The target is a non-specific serine/threonine protein kinase from Cyanophyceae, possibly a single domain of the full protein.

Target sequence: MTSFPDFAAHGFQVIKELGHNSEGGRFTYLAKRLSDNCDAVVKQFQFSKSAGWDGFSAIEREIQSLQGLSHRGIPKYLDKFETDNGYCLVTEYFPADTLAVGRSFTPDQIKQIAVQILEILVHLQERMPPVIHRDVKPENILADNYLNVYLIDFGFARVGQ

The starting design is an 84-residue, three-helix minibinder: QKIAFKIARKFLKKAKKIMNSDDEDSLEELKDILPEFKEALENLEEEIDDDDDEDFKEEIEGLKQVLLIIMKMLEKYEDDDDDQ

Backbone model:
Amino acid sequence: MTSFPDFAAHGFQVIKELGHNSEGGRFTYLAKRLSDNCDAVVKQFQFSKSAGWDGFSAIEREIQSLQGLSHRGIPKYLDKFETDNGYCLVTEYFPADTLAVGRSFTPDQIKQIAVQILEILVHLQERMPPVIHRDVKPENILADNYLNVYLIDFGFARVGQ
Amino acid sequence: QKIAFKIARKFLKKAKKIMNSDDEDSLEELKDILPEFKEALENLEEEIDDDDDEDFKEEIEGLKQVLLIIMKMLEKYEDDDDDQ
């Protein structure tokens, strides 16, 4: 596929692909919301590429988890929609790289990043009921040029008891 | 079981205080507190019995991943600094 999906009927213009899961038919895009030109993330589950519904279930779990959360380091839920060949979740975009990118941080910067990761996890634990992310790893933690830290990809998340 | 959740929450707050310290040498501070973080997680794991719920076990696993992330960033810093 040499072109991006067309989400214009749903109010979004795809700018670039941010990633994909080769096993589950799940694709992640940076998009512009046409109504206000704000950046957003569109996660698409493509029906024809699904192998056993895992990608579709992950998007549903992410929607349910995000709808109950409000924290500056957690992407806001914005929208969901169906297309002819898939199902999509729209969330807030953070213009930041993951910690999996090979950046070097000073020890003072490492402390700032660590505190913010822990603050996000404490926030999740303090929910009633708690939210468990279940996929904490460098690929799911963002740090921008001002050392603001974000936790992304709630596709494995679980609302506890 | 609910006592175990209180211990986990108290640990998160203690770990946050340790990592948010403004004390002097940040490299030495990280090297001093990481073993404490590791030991605290190991102590929590030793208090888990087979009947503790899955959510508590997964919260501990998330904290272990944070420890690994911090250690990897420190290793990267030390490797890059040695190249100078």
């Amino acid at each position: 596929m040499t072109s991006f999906p067309d989400f214009a009927a749903h109010g979004f213009q795809v700018i670039k692909e941010l990633g994909h899961n080769s096993e589950g038919g799940r694709f992640t895009y940076l998009a512009k919301r046409l109504s206000d030109n704000c950046d957003a993330v569109v996660k698409q589950f493509q029906f024809s590429k699904s192998a056993g519904w895992d990608g579709f279930s992950a998007i549903e779990r992410e929607i349910q988890s995000l709808q109950g959360l409000s924290h500056r380091g957690i992407p806001k839920y914005l929208d969901k929609f169906e297309t002819d060949n898939g199902y999509c979740l729209v969330t807030e975009y953070f213009p930041a790289d993951t910690l999996a990118v090979g950046r070097s941080f000073t020890p003072d910067q490492i402390k700032q990043i660590a505190v913010q990761i822990l603050e996000i996890l404490v926030h999740l634990q303090e929910r009633m009921p708690p939210v468990i992310h279940r996929d904490v790893k460098p690929e799911n933690i963002l740090a921008d040029n001002y050392l603001n830290v974000y936790l992304i990809d709630f596709g494995f998340a679980r609302v506890g008891q | 079981q609910k006592i175990a959740f209180k211990i986990a929450r108290k640990f998160l707050k203690k770990a946050k205080k340790i990592m948010n310290s403004d004390d002097e040498d940040s490299l030495e501070e990280l090297k001093d507190i990481l073993p404490e973080f590791k030991e605290a997680l190991e102590n929590l794991e030793e208090e888990i019995d087979d009947d503790d719920d899955e959510d508590f076990k997964e919260e501990i696993e998330g904290l272990k991943q944070v420890l690994l992330i911090i250690m990897k960033m420190l290793e990267k810093y030390e490797d890059d600094d040695d190249d100078q």

The site follows a target helix from Pro107 to Glu126, where nonpolar side chains lie among charged ones. Flanking loops contribute Ser104, Phe105, the stretch from Ile132 to Pro138, and Arg158. Residues numbered 99 or higher are the target's, and lower numbers are the binder's.

All structures and binding effects described here are predicted by computation, not measured. Each candidate is compared with the parent sequence, the best design up to that point.

## Candidate 1

A15V+D55E+D80N leaves predicted binding essentially unchanged. Val15 gains contact with the target's Lys111 and Val115, and Asn80 preserves the hydrogen bond to Ser104. Glu55 trades the Arg158 salt bridge for a hydrogen bond to the Gln161 backbone, while the binder's Glu58 picks up Arg158, perhaps compensating. The edits are not kept.

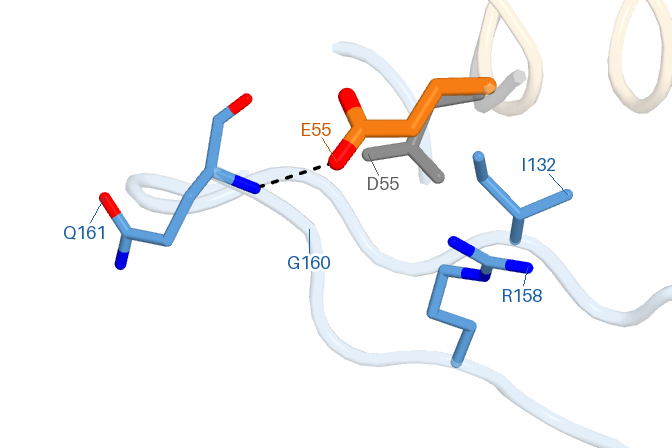
D55E near Ile132, Arg158, Gly160 and Gln161, with the old side chain gray, the new one orange and target residues blue. These views use one predicted model apiece and draw its polar contacts as dashes; a bond that most other predictions lack is treated as absent in the text.

## Candidate 2

With R9K+M19K+E58D, predicted binding is improved. Lys9 rests against Val122 in place of arginine's salt bridge to Glu126, and Lys19 loses methionine's contact with Val115. The shorter Asp58 still pairs with Arg134, and the binder's Asp23 now meets Pro107. These contacts do not readily explain the gain. All three edits enter the parent sequence.

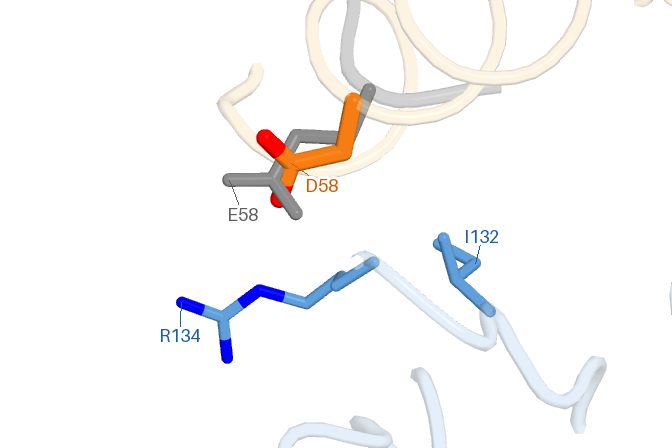
E58D with target residues Ile132 and Arg134.

## Candidate 3

F5L+D23S+E59S makes no real difference to predicted binding. Leu5 retains phenylalanine's contacts with Val122 and Gln125 and adds Glu126. Ser23 lets go of Pro107, and Ser59 only grazes Ile132, which glutamate lay against. Gains and losses may cancel, and the parent sequence stands.

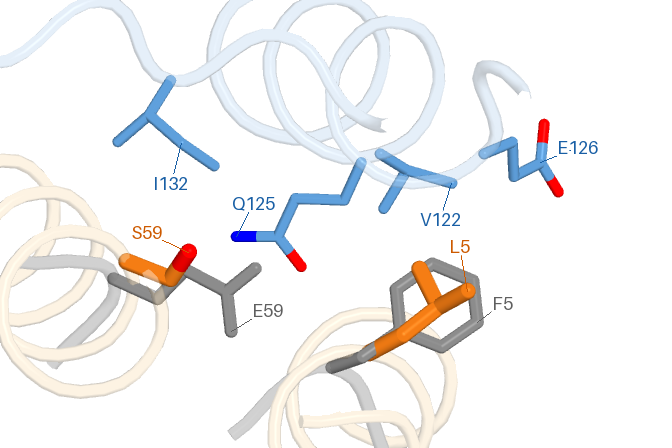
F5L and E59S beside Val122, Gln125, Glu126 and Ile132.

## Candidate 4

For Q65L+V66W+K76E, predicted binding is about the same. Leu65 covers Val136 as glutamine did. Trp66 extends valine's contact with Ile117 and Leu118 to Ala114 and Leu121, and hydrogen-bonds to the Ala114 backbone, while Glu76 loses Arg103 and Ser104. A large ring evidently fits at 66, but the set brings no net gain and is dropped.

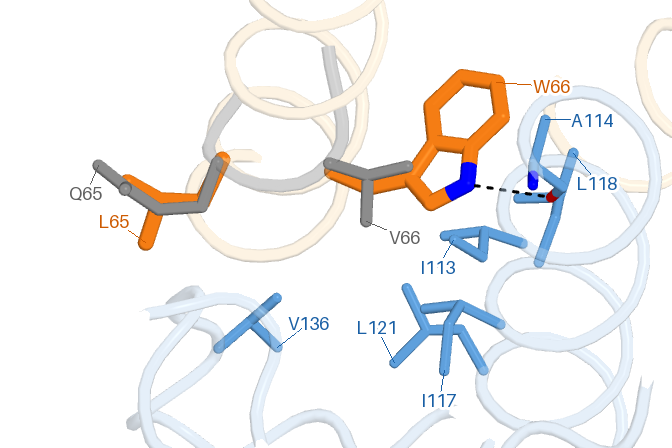
V66W and Q65L with Ile113, Ala114, Ile117, Leu118, Leu121 and Val136.

## Candidate 5

D23L+S26F+I69W sharply reduces predicted binding. Leu23 stays on Pro107, but Phe26 lies against Lys111 instead of that proline, and the binder's Leu27 also loses Pro107. Trp69 keeps Pro138, leaves Lys137 and reaches Leu99, Phe105 and Ile113. The added bulk may disturb how the helices sit, despite the new contacts. Nothing is carried forward.

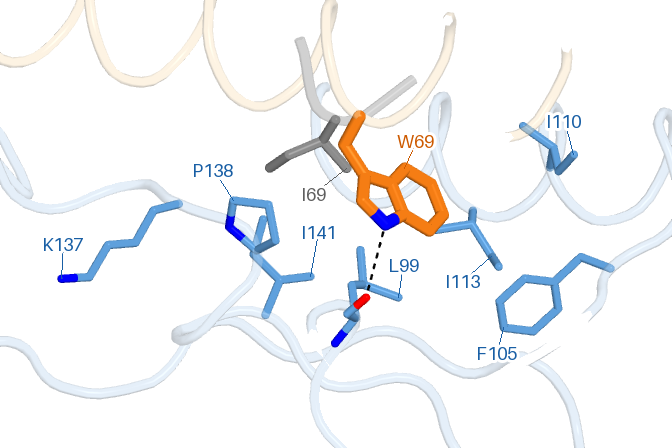
I69W among Leu99, Phe105, Ile110, Ile113, Lys137, Pro138 and Ile141.

## Candidate 6

Under F11G+L27F+D55K, predicted binding is greatly reduced. Gly11 gives up the contact with Leu118 and may destabilize the binder's first helix. Phe27 remains on Pro107. Lys55 replaces the salt bridge to Arg158 with a likely unfavorable meeting of positive charges, although Asp58 now pairs with that arginine. The parent sequence is retained.

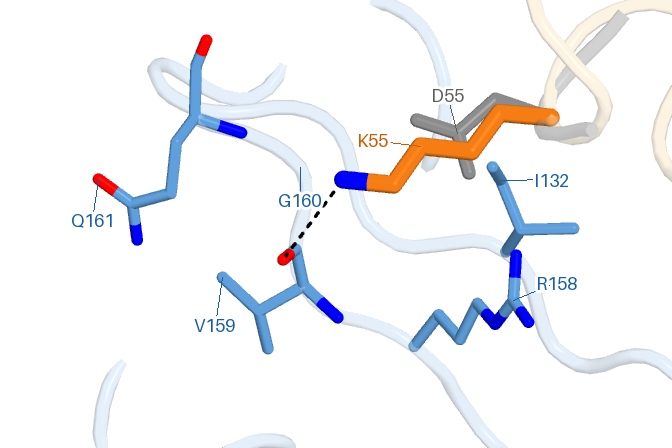
D55K beside Ile132, Arg158, Val159, Gly160 and Gln161.

## Candidate 7

L27Y+L30N+E54D reduces predicted binding. Tyr27 still meets Pro107, but polar Asn30 keeps only Lys111, shedding leucine's contacts with Pro107 and Ile110. Asp54 falls short of the salt bridge that glutamate made with Arg158. Both the nonpolar and the charged losses could matter, and the edits are set aside.

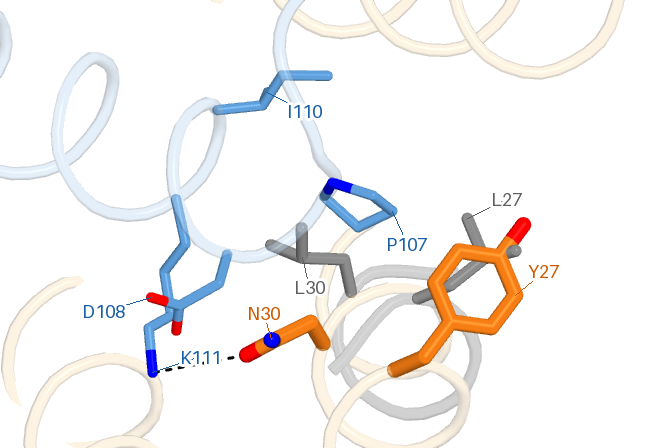
L30N and L27Y near Pro107, Asp108, Ile110 and Lys111.

## Candidate 8

With F5W+G62W+Q65R, predicted binding is severely reduced. The binder cannot be placed reliably, so the new contacts are unknown. In the parent sequence, Phe5 touches Val122 and Gln125, while Gly62 and Gln65 face Val136. Tryptophan may be too large for the space beside glycine, though any of the edits could contribute. None is kept.

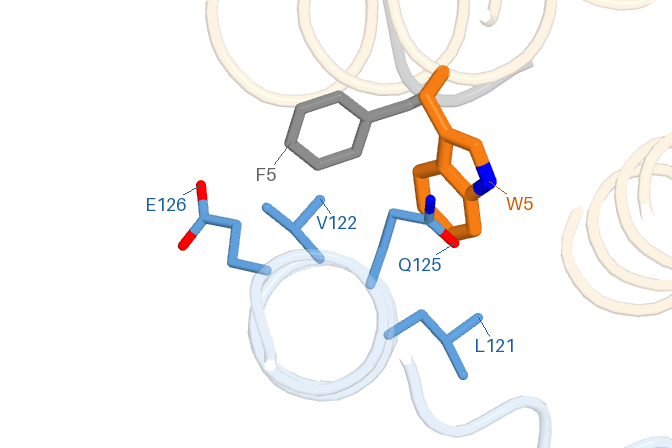
F5W with Leu121, Val122, Gln125 and Glu126.

## Candidate 9

F5L+V66S+I70L gives reduced predicted binding. Leu5 again adds Glu126, and Leu70 touches Ala114 as isoleucine did. Ser66 only skims Ile117 and Leu118, where valine made firm contact. A hydroxyl may suit this nonpolar patch poorly, or the altered branching at 70 may be costly. The parent sequence stays.

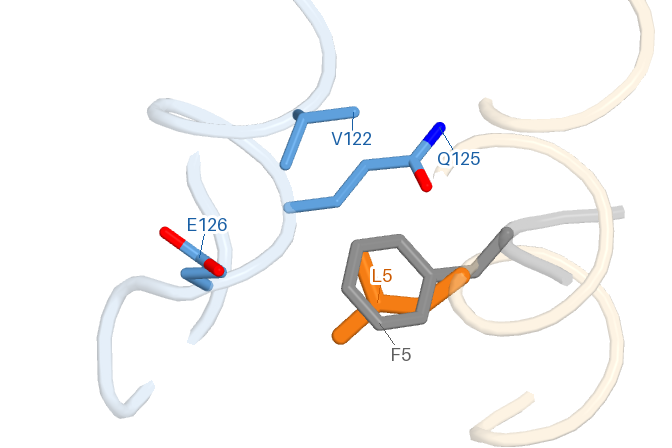
F5L against Val122, Gln125 and Glu126.

## Candidate 10

After D58T+L63M+L74F, predicted binding is reduced. Thr58 still touches Arg134 but, being neutral, cannot form the salt bridge. Met63 is as peripheral as leucine was, and Phe74 preserves contact with Ile110. The missing charge pair is a plausible cause, though it is not tested alone. The edits are discarded.

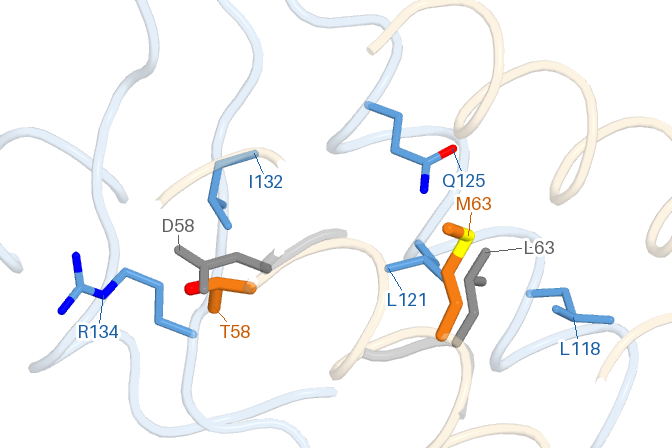
D58T and L63M with Leu118, Leu121, Gln125, Ile132 and Arg134.

## Candidate 11

A15G+L27G+L63A also lowers predicted binding. Gly15 and Ala63 lose their light contacts with the target helix, and Gly27 hardly reaches Pro107. The binder's Leu12 comes off Leu118 as well. Smaller side chains and two helical glycines probably loosen the bundle, and the parent sequence is kept.

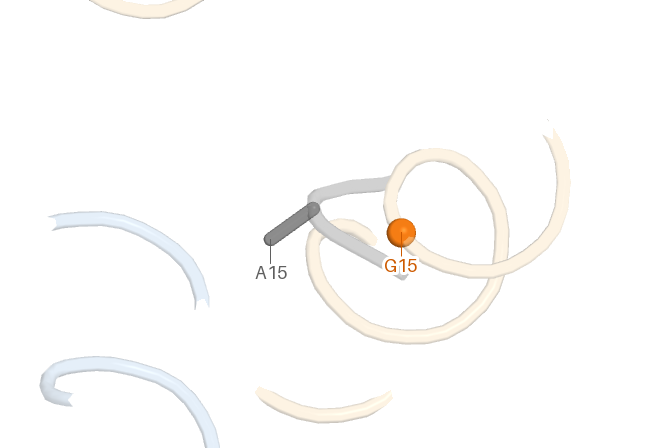
A15G, with the old binder laid onto the new pose and no target residue close enough to draw.

## Candidate 12

F5L+G62D+V66A improves predicted binding. Where glycine only brushed Val136, Asp62 sits against it and hydrogen-bonds to the backbone of His133 and Arg134. Ala66 makes lighter contact than valine, and Leu5 adds Glu126. Because F5L also appears in candidates that do not improve, the new backbone bonds are the more appealing explanation, but no candidate isolates them. All three edits join the parent sequence.

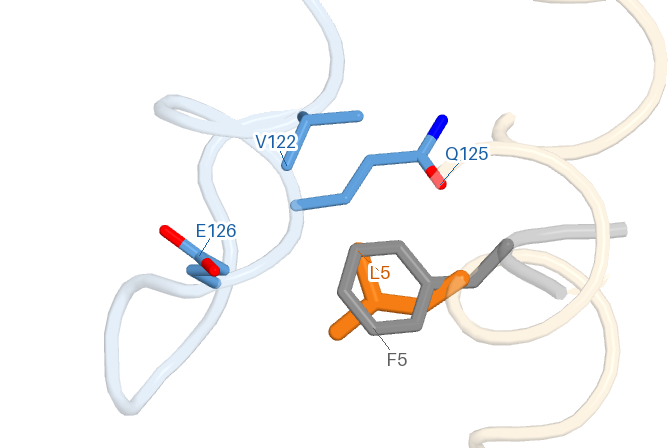
F5L alongside Val122, Gln125 and Glu126.

## Candidate 13

With K19F+S26A+I70F, predicted binding is strongly reduced. Lys19, which in the parent sequence now spans Lys111, Gln112 and Val115, gives way to a ring touching only Lys111. Ala26 meets Pro107 but loses serine's hydrogen bond to Lys111. Phe70 adds Ile117 to Ala114 and Leu118, yet the binder's Leu27 and Leu74 both leave Ile110, possibly displaced by its bulk. The edits are dropped.

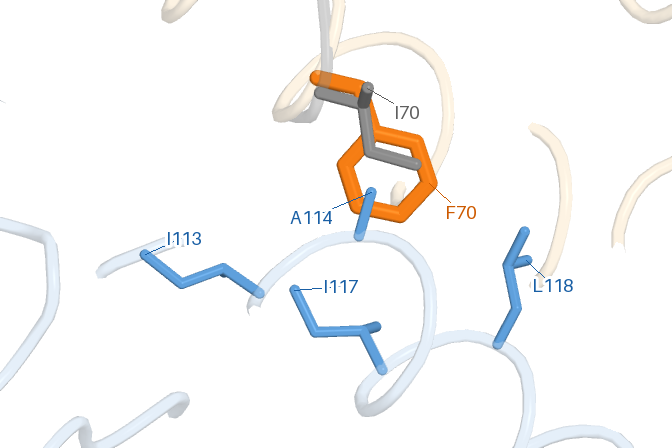
I70F with Ile113, Ala114, Ile117 and Leu118.

## Candidate 14

S26Q+D62F+Q65V brings a steep reduction in predicted binding, and no trustworthy arrangement of the complex emerges. The edits replace the serine bonded to Lys111, the aspartate bonded to the loop backbone and the glutamine on Val136. Phenylalanine cannot make aspartate's hydrogen bonds and, like tryptophan, may crowd position 62. The parent sequence stands.

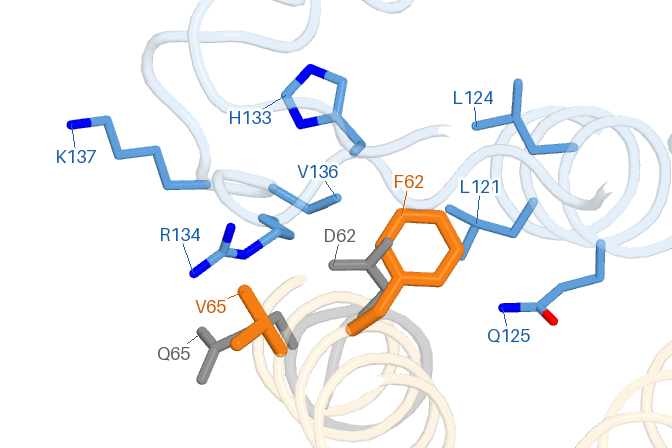
D62F and Q65V near Leu121, Leu124, Gln125, His133, Arg134, Val136 and Lys137.

## Candidate 15

For A8V+L27K+L63E, predicted binding is effectively unchanged. Val8 contacts Leu118 and Val122, where alanine only grazed the latter. Lys27 keeps Pro107 but loses Ile110, and Glu63 exchanges leucine's packing against Leu121 and Gln125 for a hydrogen bond to Gln125. Long charged side chains seem tolerable at 27 and 63 in this combination, which is not adopted.

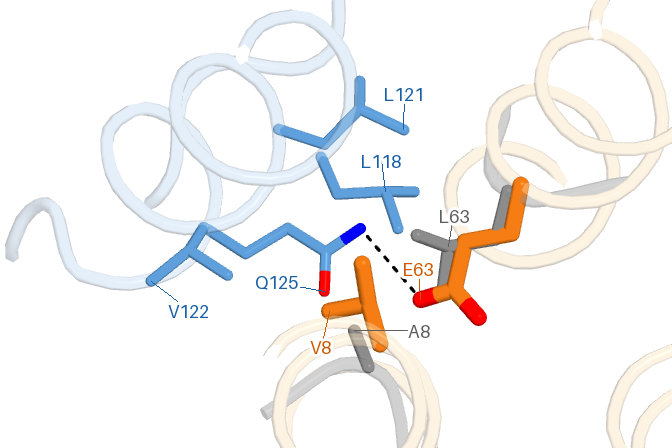
A8V and L63E with Leu118, Leu121, Val122 and Gln125.

## Candidate 16

A15D+A66F+D80E reduces predicted binding. Asp15 presses a charge against nonpolar Val115, which alanine touched only lightly, and the binder's Lys16 loses its packing against Val115 and Glu119. Phe66 spreads across Ala114, Ile117, Leu118 and Leu121, while Glu80 keeps the bond to Ser104. Since tryptophan was tolerated at 66, albeit in an earlier parent sequence, Asp15 is the likelier liability. The edits are not kept.

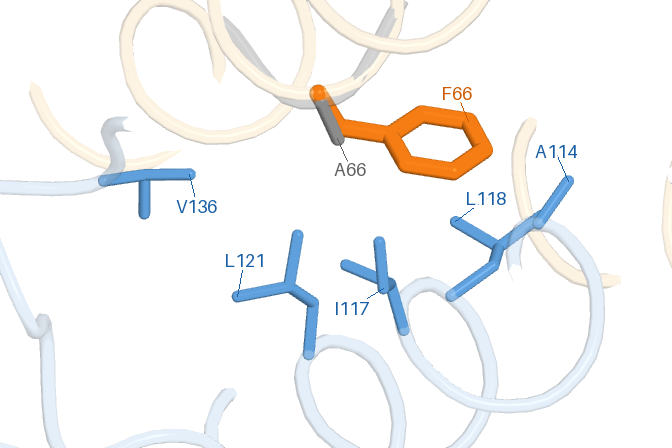
A66F among Ala114, Ile117, Leu118, Leu121 and Val136.

## What the predictions favor

The best design is candidate 12, which carries F5L+R9K+M19K+E58D+G62D+V66A. Its predicted binding is improved over the start, and its interface is modelled with confidence.

Final sequence: QKIALKIAKKFLKKAKKIKNSDDEDSLEELKDILPEFKEALENLEEEIDDDDDEDFKDEIEDLKQALLIIMKMLEKYEDDDDDQ

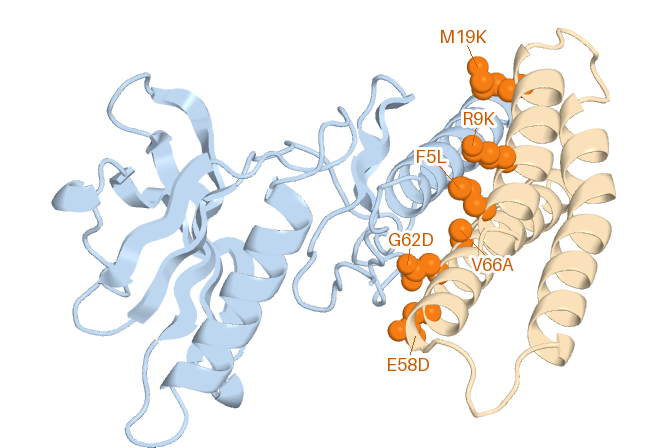
The final complex, with the target pale blue, the binder pale orange and side chains that differ from the start as orange spheres.

Because edits always come in groups, preferences at single positions are inferences. The predictions favor nonpolar cover along the target helix: the binder's Leu5 on Val122, Phe11 and Leu12 on Leu118, Ile70 on Ala114, and Leu27, Met73, Leu74 and Tyr77 around Ile110. Ile69 extends this cover to Pro138.

Around that core, the favored design matches the target's polar groups. Lys9 and Lys16 pair with Glu126 and Glu119, Ser26 bonds to Lys111, and Asp80 bonds to Ser104. An acidic stretch of the third helix faces the target's loops, with Asp55 at Arg158, Asp58 at Arg134, and Asp62 at the backbone of His133 and Arg134.

The changes to avoid, going by predicted binding, are aromatic rings at 62, 69 or 70, replacement of Ser26, a positive charge at 55, loss of the acid at 58, polar residues at 15, 30 or 66, and new glycines in the helices. Position 66 accommodates both alanine and tryptophan, and added bulk brings no predicted gain merely by touching more of the target.